# Nanobody mutations against a MarR family regulator

The target is a MarR family winged helix-turn-helix transcriptional regulator from an unclassified Rhizobium.

Target sequence: MSQSLYDQMNLLTRKVRKVFDHHARARGITLARGRLLRLLGAASEGLPQNVIAQEIEVEGPTLVRMLDGLEAQGYLFRESDPGDRRVKLVRLTEEGRRQSAEVEALAQAFRARLQEGLAPEDVAAFERVIVMMSKNVEALA

Starting nanobody, numbered sequentially: QVQLVESGGGLVQAGGSLRLSCAASGSILFISNMGWYRQAPGKQRELVAAITRSGNTYYADSVKGRFTLSRDNAKNTVYLQMNSLKPEDTAVYYCNVFGYTEYWGQGTQVTVSS

Co-folded model of the target and the binder:
């Protein structure tokens, strides 16, 4: 029973990701670019590149190309960390923040469509299940 | 609404140690990306250390080998163990959650006397 539940959760997650990527690409936004913009939009003081790479799970060279492209478009910039000049922090420009907000709005609209027809008590129960399973996974590590 | 509560700051002599805590309270949270920033008087806020949702850590070069992040997922709490403290570590230390939403604590003062 638990393995069947896990398999169904995995399949659902993969389907949701594919559908969201399709919708985002119709608006000119790749999944990776969207994840990067959302991460930086929720990190107002900036983040080092290696933290960004780990969080969005891309290899360093790939991240560099993404950052170069977005910087050329005027959506972000790199600056030296005041406490360590060898560290470059990545921050959004004002235009990059507008792009981040657009991606966030797309994600929120998609989530609302995904949750159509769900009773509030079912959503609450699902959240409890996710929390408990997360704790169980941590205990198995 | 999530609140971040820092504790563990204080006055300590150079070479001493402190352990800062940052506990998330309010509604139930999943494991989040968490960071510690610091701001000395008249200076810009700087990133000191961070731990990602997957448990990977980042340390500024100025604190590597002296500071250690750890996480207690059951308490949704992050700790910053600060050893071999120097006067230049004197600052207000802020806890931060980033990556899904952004929350800041109100800060805790760390003062290192010579």
């Amino acid at each position: 029973m638990s393995q069947s539940l896990y398999d169904q959760m995995n399949l659902l997650t993969r389907k949701v990701r594919k559908v969201f990527d399709h919708h985002a690409r119709a608006r000119g936004i790749t999944l990776a670019r969207g994840r990067l913009l959302r991460l930086l939009g929720a990190a107002s003081e900036g983040l080092p590149q290696n933290v960004i790479a780990q969080e969005i799970e891309v290899e360093g060279p790939t991240l560099v190309r993404m950052l170069d492209g977005l910087e050329a478009q005027g959506y972000l910039f790199r600056e030296s960390d005041p406490g360590d000049r060898r560290v470059k922090l990545v921050r959004l420009t004002e235009e990059g923040r507008r792009q981040s907000a657009e991606v966030e709005a797309l994600a929120q609209a998609f989530r609302a469509r995904l949750q159509e027809g769900l009773a509030p008590e079912d959503v609450a129960a699902f959240e409890r299940v996710i929390v408990m399973m997360s704790k169980n996974v941590e205990a198995l590590a | 609404q999530v609140q971040l509560v820092e504790s563990g700051g204080g006055l300590v002599q150079a070479g001493g140690s402190l352990r800062l805590s940052c506990a998330a309270s309010g509604s139930i949270l999943f494991i989040s990306n968490m960071g510690w920033y610091r701001q000395a008087p008249g200076k810009q806020r700087e990133l000191v250390a961070a731990i990602t949702r997957s448990g990977n850590t980042y340390y500024a070069d100025s604190v590597k080998g002296r500071f250690t992040l750890s996480r207690d997922n059951a308490k949704n709490t992050v700790y910053l163990q600060m050893n071999s403290l120097k006067p230049e570590d004197t600052a207000v230390y802020y806890c931060n959650v980033f990556g899904y939403t952004e929350y800041w604590g109100q800060g805790t003062q760390v003062t290192v006397s010579s």

All structures and mutation effects here are inferred from computer predictions, not measured.

## Design 1: Phe30Asn, Ile31Thr, Tyr100Arg

In the binder's CDR1, Phe30 grazes the target's Ile130 and Ser134, and Ile31 has no steady partner. CDR3's Tyr100 brushes target Ala42. What do polar replacements do?

Result: The design is predicted to bind far worse. No reliable pose emerges, so contacts cannot explain why.

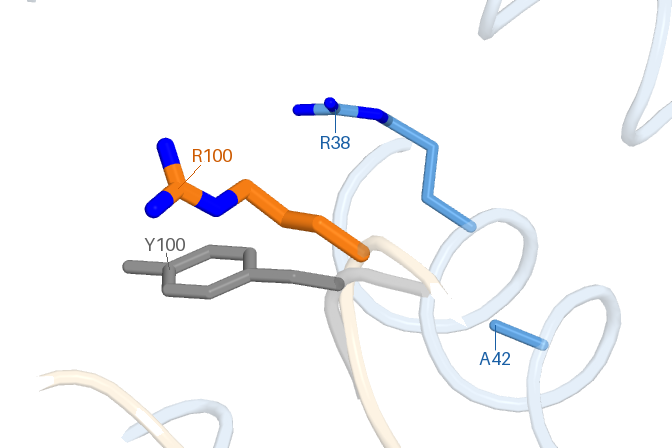
Tyr100Arg with target Arg38 and Ala42; close-ups show old side chains gray, new ones orange and target residues blue. In every panel, a dashed line is a polar contact in that particular model; a bond that most other predictions lack is treated as absent in the text.

## Design 2: Tyr58Trp, Gly99Ala

CDR2's Tyr58 rests on the target's Pro48 and Val51, while CDR3's Gly99 hydrogen-bonds to its Ala42, backbone to backbone. How do larger residues fare?

Result: The predicted effect is strongly negative, and the placement is uncertain. Either mutation might crowd the interface.

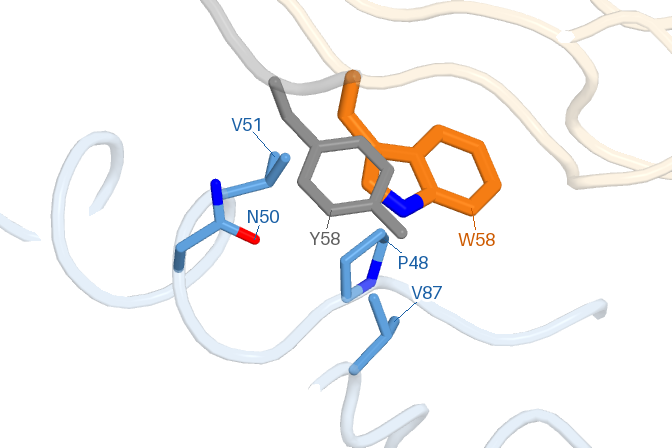
Tyr58Trp with target Pro48, Asn50 and Val51.

## Design 3: Ile28Tyr, Asn56Leu

Ile28 in CDR1 touches target Val131, and Asn56 in CDR2 touches target Gln54. What follows from changing both?

Result: Predicted binding is much worse. Tyr28 lies against the target's Glu127 instead, while Leu56 adds its Val51. Losing the hydrophobic Val131 contact may outweigh that gain.

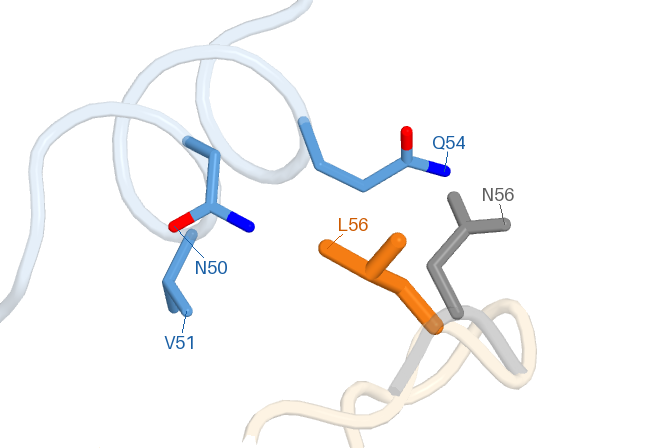
Asn56Leu with target Asn50, Val51 and Gln54.

## Design 4: Arg53Lys, Asn56Gln, Val97Tyr

CDR2's Arg53 forms a salt bridge with target Glu55, and Asn56 meets target Gln54. CDR3's Val97 lacks a steady contact. What is the combined effect?

Result: The predicted effect is negative. Lys53 and Gln56 keep those partners and Tyr97 finds none, but Gly99 loses its backbone bond, a possible cause.

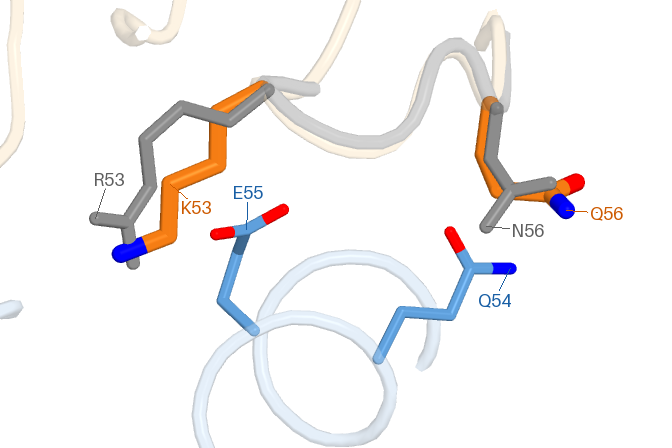
Arg53Lys and Asn56Gln with target Gln54 and Glu55.

## Design 5: Phe30Ile, Ile31Leu

Phe30 still only skims the target's Ile130 and Ser134, with Ile31 unengaged. Does a different hydrophobic pair matter?

Result: This design is predicted to bind better and becomes the best design so far. Ile30 packs against the target's Ser134, Lys135 and Glu138, and Leu31 reaches its Ile130. These aliphatic shapes probably fit the helix more closely.

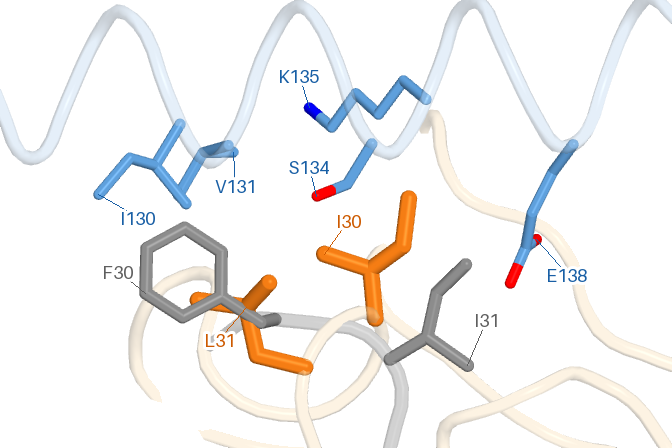
Phe30Ile and Ile31Leu with target Ile130, Ser134, Lys135 and Glu138.

## Design 6: Thr52Leu, Ser54Thr, Tyr58His

In CDR2, Thr52 lightly touches the target's Val51, Gln54 and Glu55, Ser54 has no steady partner, and Tyr58 lies on target Pro48 and Val51. How does the altered loop compare?

Result: The predicted effect is positive, and all three mutations are kept. Leu52 turns those light touches into packing, and Thr54 meets target Glu57. His58 retains the old contacts and hydrogen-bonds to target Asn50. Fuller packing and the added bond may both contribute.

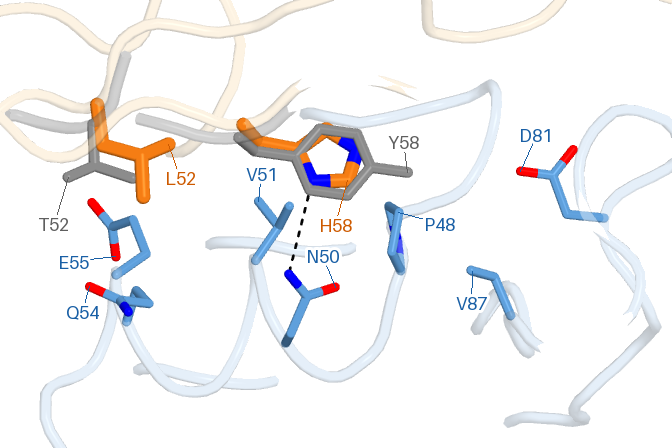
Tyr58His and Thr52Leu with target Pro48, Asn50, Val51, Gln54 and Glu55.

## Design 7: Phe98Ile, Thr101Arg, Glu102Arg

In CDR3, Phe98 nestles against the target's Leu39, Ala43, Leu47 and Val51. Thr101 grazes target Ala42, while Glu102 touches Ala42 and Ala43 and hydrogen-bonds to Ser44. What happens with a smaller hydrophobe and added positive charge?

Result: The nanobody is predicted to bind far worse and has no dependable pose. Removing the ring and the hydrogen-bond acceptor may both hurt.

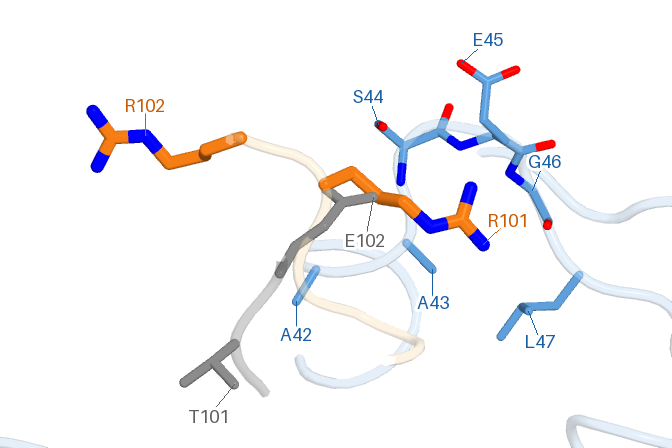
Glu102Arg and Thr101Arg, laid onto the earlier pose, with target Ala42, Ala43 and Ser44.

## Design 8: Ile28Ala, Met34Thr

Ile28 now contacts the target's Glu127 and Val131. Met34, also in CDR1, has no steady partner. What does shrinking both do?

Result: Predicted binding improves, making this the best design so far. Ala28 keeps only Val131, and Thr34 stays unengaged. The contacts do not explain the gain.

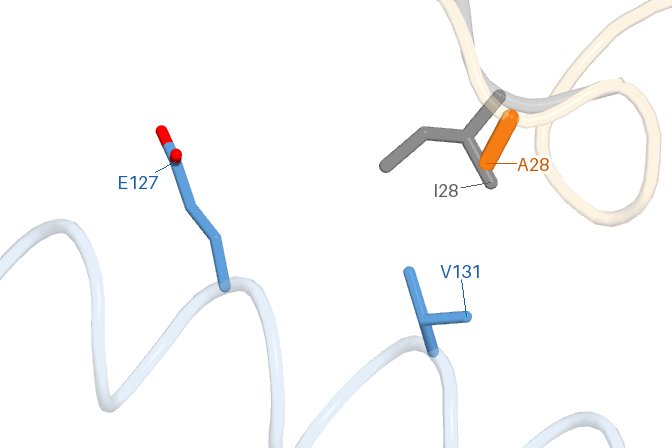
Ile28Ala with target Glu127 and Val131.

## Design 9: Ile30Asn, Thr101Asp

Ile30 sits against the target's Ser134, Lys135 and Glu138, and Thr101 brushes its Ala42. How do an amide and an acid compare?

Result: They are predicted to bind worse. Asn30 hydrogen-bonds to target Ser134 and the Val131 backbone, while Asp101 remains peripheral. Binder Asn33 and Leu52 lose some packing. The new bonds may not repay the packing given up.

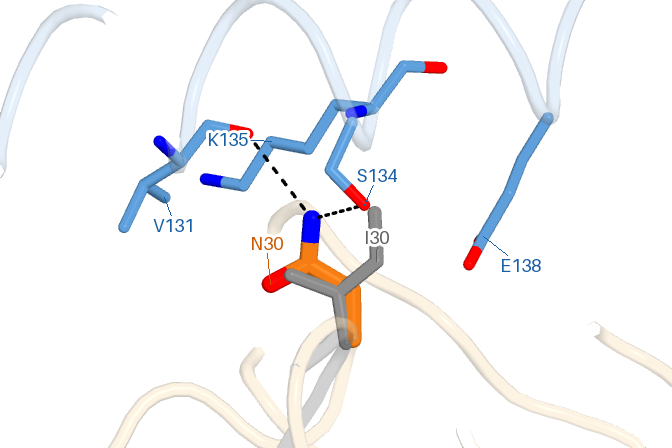
Ile30Asn with target Val131, Ser134, Lys135 and Glu138.

## Design 10: Ala28Ile, Tyr100Phe

Ala28 touches target Val131. Tyr100 now lies against the target's Arg38, Leu39 and Glu55, hydrogen-bonding to the last. What comes of restoring isoleucine and removing the hydroxyl?

Result: The predicted effect is negative. Ile28 has no steady contact, and Phe100 merely skims target Ala42. The hydroxyl may hold the ring in place, though neither mutation is tested alone.

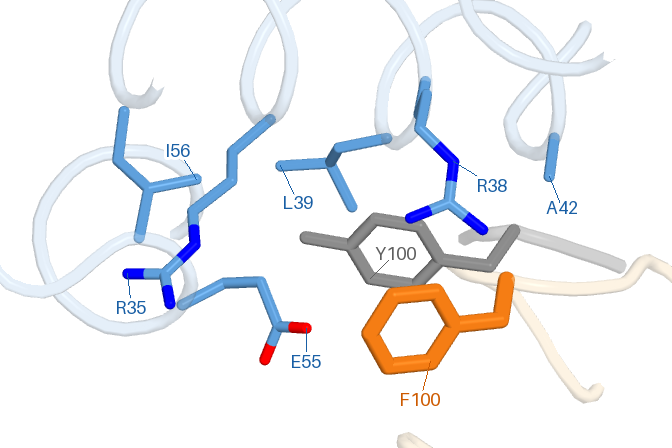
Tyr100Phe with target Arg38, Leu39, Ala42 and Glu55.

## Design 11: Thr54Ser, Thr101Lys

Thr54 now just grazes the target's Gln54, Glu55 and Glu57, and Thr101 its Ala42. Do such light contacts matter?

Result: The design is predicted to bind much worse. Ser54 loses contact, Lys101 stays marginal, and binder Asn33 and Leu52 stop packing against target Glu55. The effect may therefore be indirect.

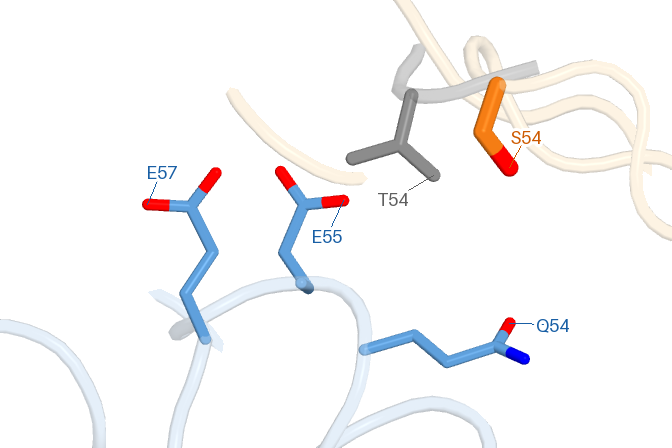
Thr54Ser with target Gln54, Glu55 and Glu57.

## Design 12: Leu52Ile, Phe98Val, Gly99Trp

Leu52 covers the target's Val51, Gln54 and Glu55. Phe98 meets its Ala43, Leu47 and Val51, and Gly99 bonds to its Ala42. What does redistributing the bulk do?

Result: The predicted effect is strongly negative. The pose shifts, Ile52 keeps only Gln54, Val98 barely reaches Ala42, and Trp99 has no steady partner. The new shapes probably fit this surface poorly.

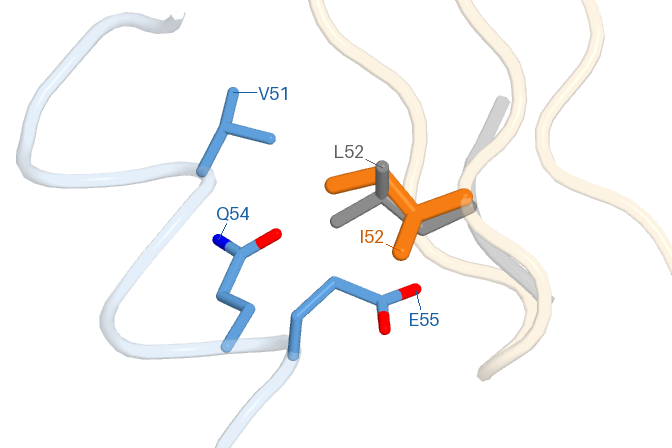
Leu52Ile with target Val51, Gln54 and Glu55.

## Design 13: Ile30Met, Asn33Arg

Ile30 contacts the target's Ser134, Lys135 and Glu138, while CDR1's Asn33 hydrogen-bonds to its Glu55. How do longer side chains fare?

Result: Predicted binding is far worse. Met30 keeps the same partners, and Arg33 touches target Leu39 and forms a salt bridge with Glu55. However, His58 loses its bond to target Asn50 and Phe98 leaves target Ala43, suggesting that the extra length disturbs the fit.

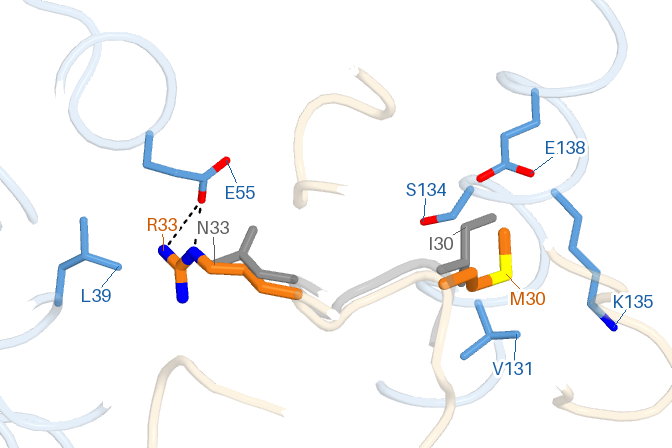
Ile30Met and Asn33Arg with target Leu39, Glu55, Ser134, Lys135 and Glu138.

## Design 14: Leu31Met, Glu102Phe

Leu31 rests on target Ile130, and Glu102 hydrogen-bonds to the side chain and backbone of target Ser44. What do methionine and an aromatic ring change?

Result: The pair is predicted to bind much worse. Met31 retains Ile130. Phe102 touches the target's Ala42 and Ala43 but cannot replace the bonds to Ser44, a likely cost.

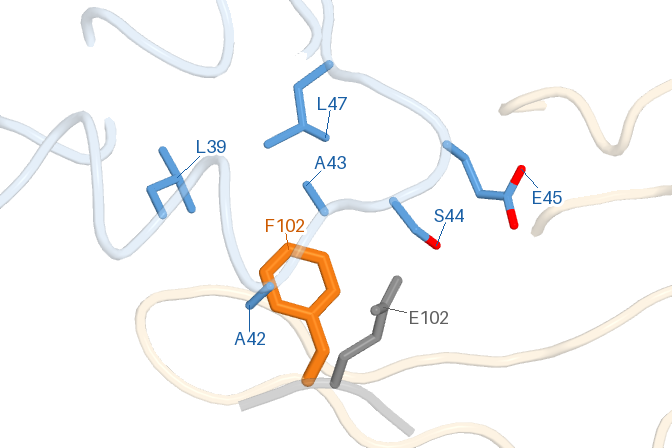
Glu102Phe with target Ala42, Ala43 and Ser44.

## Design 15: Arg53Lys, Phe98His

Arg53 pairs with target Glu55 but lies near the like-charged target Arg35. Phe98 contacts the target's Ala43, Leu47 and Val51. What do lysine and a polar ring do?

Result: The predicted effect is strongly negative. Lys53 keeps the salt bridge, but His98 retains only Leu47, and Gly99 loses its backbone bond. Histidine may suit this hydrophobic patch poorly, though Lys53 could share responsibility.

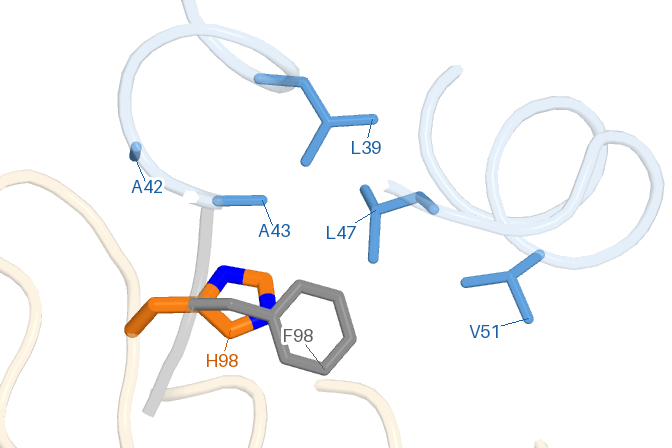
Phe98His with target Ala43, Leu47 and Val51.

## What the target wants

Design 8 is the best overall and is predicted to bind far better than the start. It carries Ile28Ala, Phe30Ile, Ile31Leu, Met34Thr, Thr52Leu, Ser54Thr and Tyr58His.

Final sequence: QVQLVESGGGLVQAGGSLRLSCAASGSALILSNTGWYRQAPGKQRELVAAILRTGNTHYADSVKGRFTLSRDNAKNTVYLQMNSLKPEDTAVYYCNVFGYTEYWGQGTQVTVSS

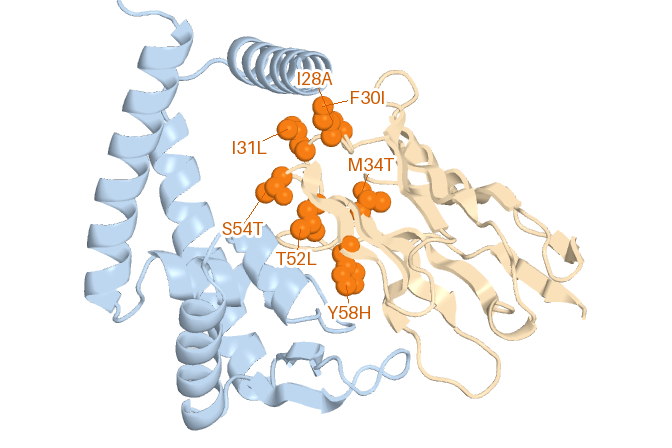
The final complex, target pale blue and binder pale orange, with mutated side chains as orange spheres.

Every design changes several residues, so individual preferences are inferences. In CDR1, the predictions favor small Ala28 with aliphatic Ile30 and Leu31 along the target helix from Ile130 to Glu138. In CDR2, they favor Leu52 against target Val51 and Glu55, Thr54 nearby, and His58 bonding to target Asn50.

They also favor keeping the binder's Asn33, Arg53 and Tyr100 as polar partners for target Glu55. CDR3 appears to need Phe98 on the hydrophobic patch, Gly99 against target Ala42, and Glu102 accepting hydrogen bonds from target Ser44.

The predictions argue against smaller residues at binder position 98, larger ones at 99, charge at 101, and trading close packing for an extra hydrogen bond or salt bridge.